# Antibody variants at a charged topoisomerase surface

The site on this Oscillospiraceae topoisomerase posed a problem of mixed chemistry. Acidic and basic side chains lay close together across helices, strands and a loop, with a few aromatic rings among them. An antibody Fv covering that surface had to compensate for the water it displaced from many polar groups.

All structures and binding outcomes described here were computed, and none was measured.

Target sequence, possibly a single domain of the protein: MIDRRYNSGEQFVMYSKEEIEAARNTDMVRFLEQHEGFSFKSSDGWLICNEHDSLKINPDRYTWHWYSRNLFGKGAIDWLCKVNGYGFKDAVARLIMRGGEGI

Starting Fv: VH: QVQLVQSGAEVKKPGASVKVSCKASGYTFTDYLMHWVRQAPGQGLEWIGYISPKRGNAYYNQKFKNRVTMTRDTSTSTAYMELSRLRSEDTAVYYCARGGYAGGGYDGVLDIWGQGTTLTVSS VL: DIQMTQSPSSLSASVGDRVTITCKASQSVTFVGYSYLNWYQQKPGKAPKLLIYAASDLESGVPSRFSGSGSGTDFTLTISPVQAEDFATYYCQQDLQNHITFGAGTKLELK

Predicted starting complex, target first:
Amino acid sequence: MIDRRYNSGEQFVMYSKEEIEAARNTDMVRFLEQHEGFSFKSSDGWLICNEHDSLKINPDRYTWHWYSRNLFGKGAIDWLCKVNGYGFKDAVARLIMRGGEGI
Amino acid sequence: QVQLVQSGAEVKKPGASVKVSCKASGYTFTDYLMHWVRQAPGQGLEWIGYISPKRGNAYYNQKFKNRVTMTRDTSTSTAYMELSRLRSEDTAVYYCARGGYAGGGYDGVLDIWGQGTTLTVSS
Amino acid sequence: DIQMTQSPSSLSASVGDRVTITCKASQSVTFVGYSYLNWYQQKPGKAPKLLIYAASDLESGVPSRFSGSGSGTDFTLTISPVQAEDFATYYCQQDLQNHITFGAGTKLELK
Repeated sequence: MIDRRYNSGEQFVMYSKEEIEAARNTDMVRFLEQHEGFSFKSSDGWLICNEHDSLKINPDRYTWHWYSRNLFGKGAIDWLCKVNGYGFKDAVARLIMRGGEGI
Repeated sequence: QVQLVQSGAEVKKPGASVKVSCKASGYTFTDYLMHWVRQAPGQGLEWIGYISPKRGNAYYNQKFKNRVTMTRDTSTSTAYMELSRLRSEDTAVYYCARGGYAGGGYDGVLDIWGQGTTLTVSS
Repeated sequence: DIQMTQSPSSLSASVGDRVTITCKASQSVTFVGYSYLNWYQQKPGKAPKLLIYAASDLESGVPSRFSGSGSGTDFTLTISPVQAEDFATYYCQQDLQNHITFGAGTKLELK
């Protein structure tokens, strides 16, 4: 359940360190498969997105680079922010709500 | 207790190789990347690379790519770093260090360190 | 690769002082509210010890007199008040890239 005390101008909301850590430890590949519908193949030590062949992921650290869009990051929070336009607080909320939403 | 215990000090001649071990205990070895970092006398820290114990893949600092090999033995929870064609400038303390959960946002945050292995390369 | 520049290279302080150490990255290590910037303490003959991760989060067991701040390319480690056991070398480190880099270190010495 998301605390409605988000920092949205009327309330001061801070996620706990543990909540932020949980969001940052999201399984990146499973997240992209479920959230974007992507699939991946291994090539030369990288994961390559089948749907977007310029999207490469380090399978050990989940750093990612989408070369055709000149976007890069690490893990799911950075993806939600850079690719999907989320703010940080909303990205964390999205990732820690997975039990409540069934993902 | 989580700990990393490294092999003992080494003295080598130029042109030789050295293999340093790092035995992990107190955690699931395959869930965390193992990093290697060195420090020459009076100098700062220099990252060498990491290995994924789960997959056995390694990623090396380009400076060392042709001379370093990282391996592991999951049955003994032990990581290894081998450095070949040694030179005097390889004289350093070599550390293994554990990152956070592999693939997570903290896997480059080095929270547990081995005691260090001193390598001396001299003629 | 992202280079990390620390300053000063050394400084002297007395017990009770407030000291600041800076770290500058050659490019941003901050993505939307998270900084891939960590601080380590190292005493002579010992392995480094993690103090701060994510620019400002204290590692478990680290005293609250240590604090970290900054974002983007500019970061600060603050020790206030300095204690006798704090005389050591301090390193910043980025973990955004696959190629991890450290600053050259800042030695904090007793005045």

HC and LC mark the binder's heavy and light chains. Numbering runs sequentially along each chain and follows no antibody convention.

## The light chain at the target's strands and helices

Round 1 tested LC N98Y in CDR-L3, and the variant was predicted to bind far less strongly than the running best, then the starting design. The asparagine had hydrogen-bonded to target strand residues N58 and T63. Tyrosine gave up those bonds and leaned against target W46, an aromatic contact that apparently could not replace a close polar fit.

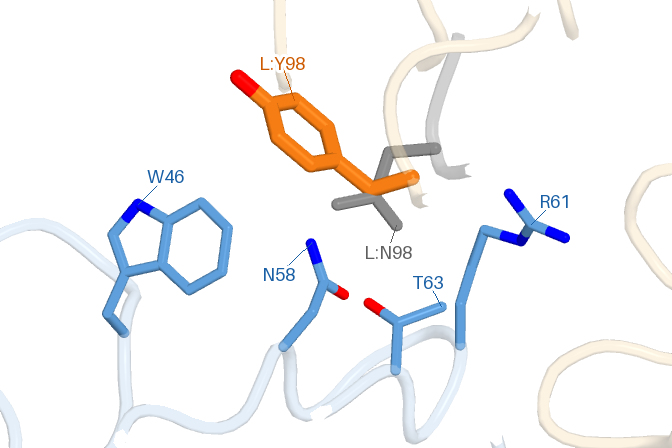
LC N98Y near target W46, N58, R61 and T63, with the old side chain gray, the new one orange and target residues blue. Throughout, dashed lines are the polar contacts of just the one model drawn; the text follows the consensus of the predictions, so the two can differ.

In round 2, LC V32I in CDR-L1 left predicted binding basically as it was. Valine had touched target C81 and F88, whereas isoleucine met only F88. Elsewhere, LC D57 gained a salt bridge to target K17 while some hydrogen bonds disappeared, so gains and losses may have cancelled. Valine was retained.

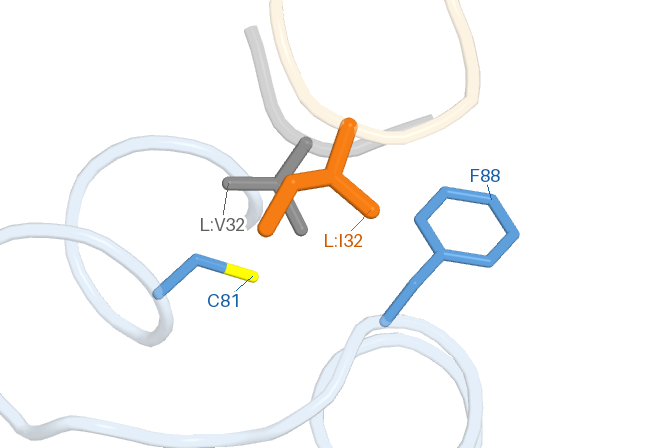
LC V32I beside target C81 and F88.

For LC N98H, in round 3, the modelled interface bound worse. Histidine kept a hydrogen bond to target T63 and rested against W46, T63 and W64, but lost the bond to N58. Broader contact again seemed a poor exchange for a small polar group able to bridge target N58 and T63.

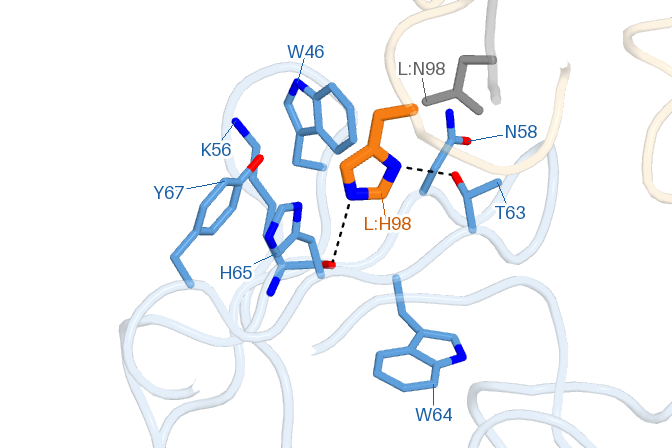
LC N98H among target W46, N58, T63, W64 and H65.

## CDR-H3 and CDR-L1 around target R24 and N25

Round 4 assessed HC G104Q in CDR-H3; the variant was predicted to bind less strongly than the running best. Glutamine preserved the glycine's backbone hydrogen bond to target K74 and added a bond to N25. However, neighbouring HC G105 and Y106 lost their contacts with target R24, suggesting that the long side chain was accommodated at the loop's expense.

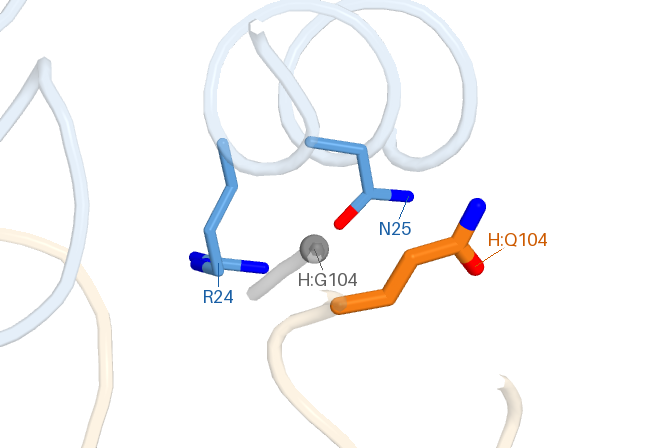
HC G104Q with target R24 and N25.

What HC G103R did in round 5 was reduce predicted binding. The glycine had bonded backbone to backbone with target D60, while arginine merely grazed N25. The backbone bonds from HC G104 and G105 to target K74, R24 and N25 also vanished. Glycine probably allowed a loop shape that arginine could not sustain.

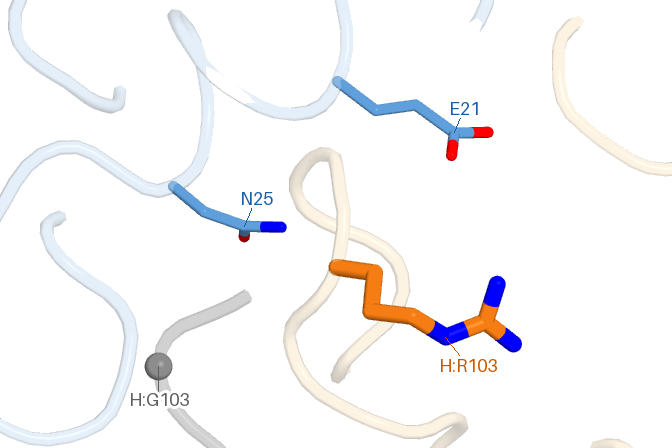
HC G103R near target E21 and N25, with the old binder laid onto the new pose.

With LC Y34E in CDR-L1, round 6 gave an interface computed to bind worse. Tyrosine had lain against target R24, and glutamate kept that contact, formed a salt bridge with it and reached F88. Yet LC Y36, Y53 and L58 lost hydrogen bonds to target D78, E21 and K17, respectively. The charge pair may have been too little to offset these losses.

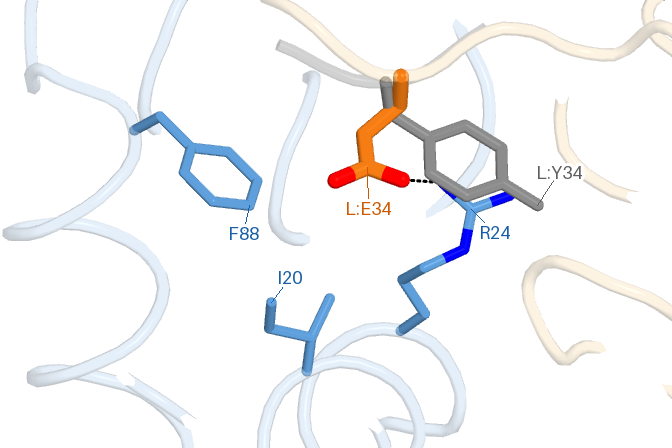
LC Y34E near target I20, R24 and F88.

Round 7 examined HC G105I, and the variant was predicted to bind more strongly than the running best. The backbone bond to target N25 survived, while the one to R24 gave way to side-chain contact with R24 and K74. Arginine and lysine carry hydrocarbon stems beneath their charges, which plausibly offered isoleucine a nonpolar surface. Among other shifts, HC S52 and Y106 gained hydrogen bonds to target D60 and E21, while LC Y36 and Y53 lost theirs. The edit was carried forward.

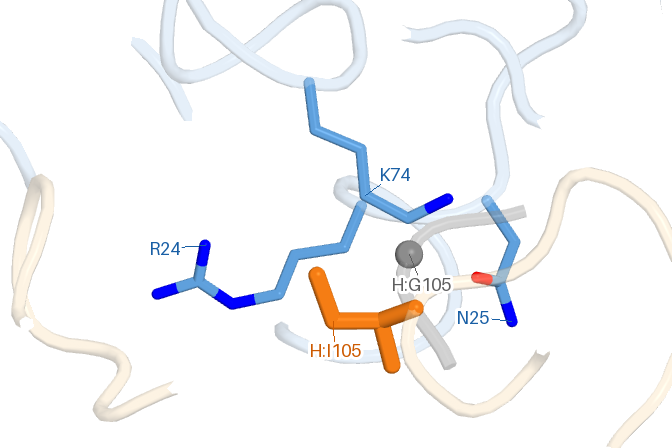
HC G105I with target R24, N25 and K74.

## Between target R61 and R24

In round 8, LC D95Y in CDR-L3 boosted predicted binding and joined the running best. Both residues made the same backbone hydrogen bond to target R61, so the contacts did not explain the gain.

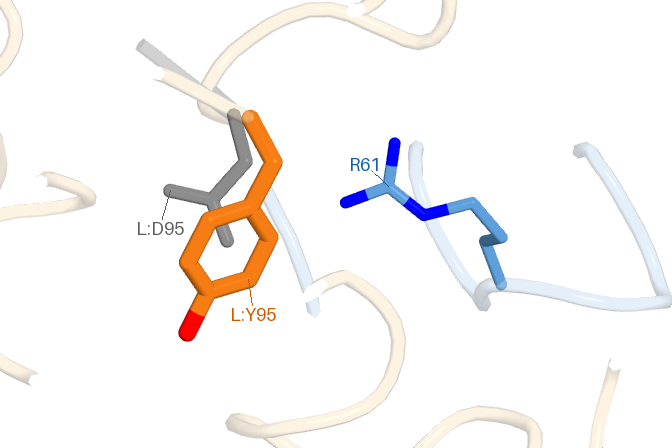
LC D95Y beside target R61.

For HC I105L, in round 9, the interface was predicted to bind worse. Leucine held on to target R24 and the backbone bond to N25 but no longer reached K74. Since the two side chains are isomers, shape probably mattered, with isoleucine's branch close to the backbone fitting this spot better.

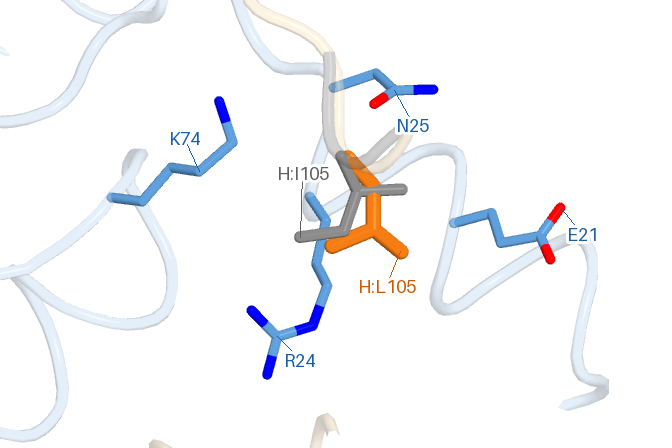
HC I105L among target E21, R24, N25 and K74.

Round 10 tested HC L33E in CDR-H1; the variant was expected to bind far less strongly than the running best. Leucine had pressed against target R61. Glutamate might seem a natural partner for arginine, but the variant could not be placed reliably on the target, leaving its contacts unknown. Possibly a nonpolar support was worth more than another acid, since HC D107 already paired with that arginine.

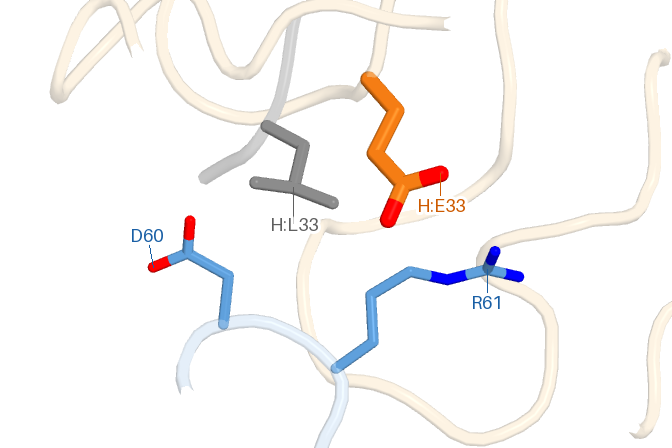
The site of HC L33E, with target D60 and R61.

## CDR-L1 along the helices

The LC G33R edit of round 11 left computed binding essentially unchanged. Glycine had only brushed target R24, whereas arginine formed salt bridges with E18 and E21. The binder also sat differently on the target, so these bridges were not simple additions to the existing interface. The edit was not kept.

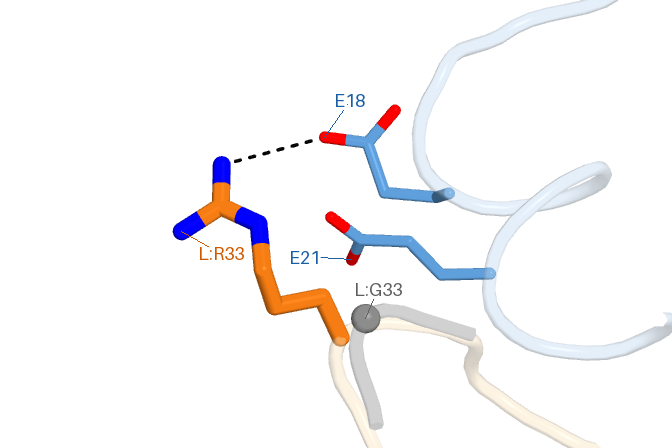
LC G33R near target E18 and E21, with the old binder laid onto the new pose.

Round 12 combined LC F31S with LC Y34L, and the modelled interface bound better. Phenylalanine had lain against target F72, D78 and K82; serine instead hydrogen-bonded to D78 and K82, a plausible match for that charged pair. Leucine maintained the tyrosine's contact with target R24. Meanwhile LC L96 met target F72, and HC I105 exchanged its contact with target K74 for one with E21. Both edits were carried forward, and neither could be credited separately.

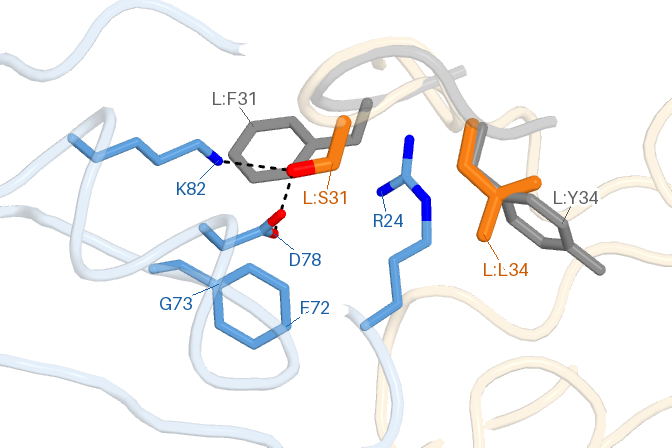
LC F31S and LC Y34L with target R24, F72, D78 and K82.

## The strand face and the R24–N25 helix

Round 13 assessed LC N98D, and the variant was predicted to bind about as strongly as the running best. Aspartate, close to asparagine in size and shape, preserved the hydrogen bonds to target N58 and T63 and added one to H65. Set beside tyrosine and histidine, it suggested that bridging N58 and T63 mattered more than charge. Asparagine stayed.

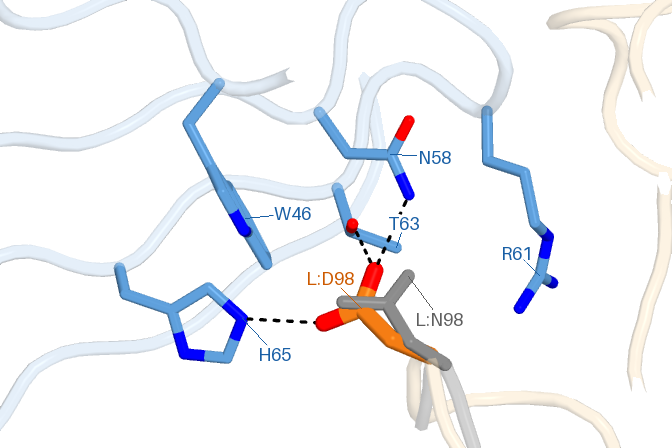
LC N98D near target N58, T63 and H65.

What LC L34I did in round 14 was lower predicted binding. Either side chain touched target R24, but with isoleucine here, HC I105 lost contact with target E21. Moving the branch point may have disturbed how the two loops shared this helix, and leucine was retained.

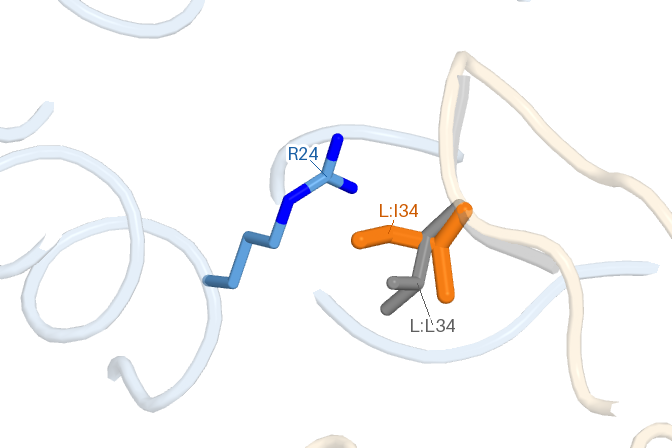
LC L34I beside target R24.

For HC G104N, in round 15, the computed interface bound much as before. Asparagine kept the backbone bond to target K74 and settled against N25, without the losses elsewhere seen for glutamine. The shorter amide may have been easier to accommodate, although the two were tested in different backgrounds. Glycine remained.

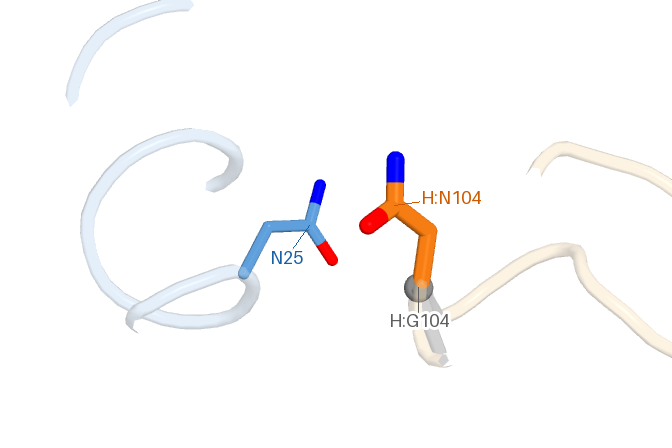
HC G104N beside target N25.

## The whole interface

The overall best was the round 12 design, carrying HC G105I with LC F31S, Y34L and D95Y. It was predicted to bind far better than the start, and its interface was modelled with confidence.

Final Fv: VH: QVQLVQSGAEVKKPGASVKVSCKASGYTFTDYLMHWVRQAPGQGLEWIGYISPKRGNAYYNQKFKNRVTMTRDTSTSTAYMELSRLRSEDTAVYYCARGGYAGGIYDGVLDIWGQGTTLTVSS VL: DIQMTQSPSSLSASVGDRVTITCKASQSVTSVGLSYLNWYQQKPGKAPKLLIYAASDLESGVPSRFSGSGSGTDFTLTISPVQAEDFATYYCQQYLQNHITFGAGTKLELK

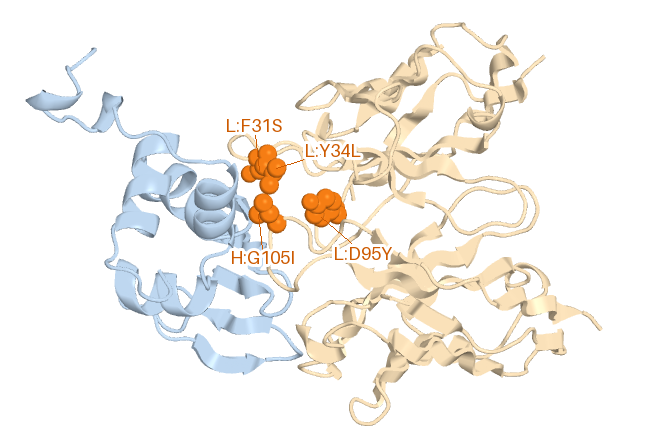
The final complex, with the target pale blue, the binder pale orange and side chains that differ from the start shown as orange spheres.

Against the target's arginines, the predictions favored aliphatic side chains of particular shapes: leucine at HC 33 for R61, and isoleucine at HC 105 with leucine at LC 34 for R24. Charge pairing came from HC D107 with target R61 and K74, HC R55 with target D60, and LC D57 with target K17, though these binder positions were never varied.

At the hydrogen-bonding sites, the predictions favored small residues. These were glycine at HC 103, glycine or asparagine at HC 104, and asparagine or aspartate at LC 98, along with serine at LC 31, tested only together with LC Y34L. Tyrosine was preferred to aspartate at LC 95 for no evident structural reason.

The models argued against rings at LC 98, arginine at HC 103, glutamine at HC 104, and swapping the preferred isomers at HC 105 or LC 34. They also disfavored glutamate at HC 33 or LC 34, where facing an arginine was not enough to make an acid a good fit.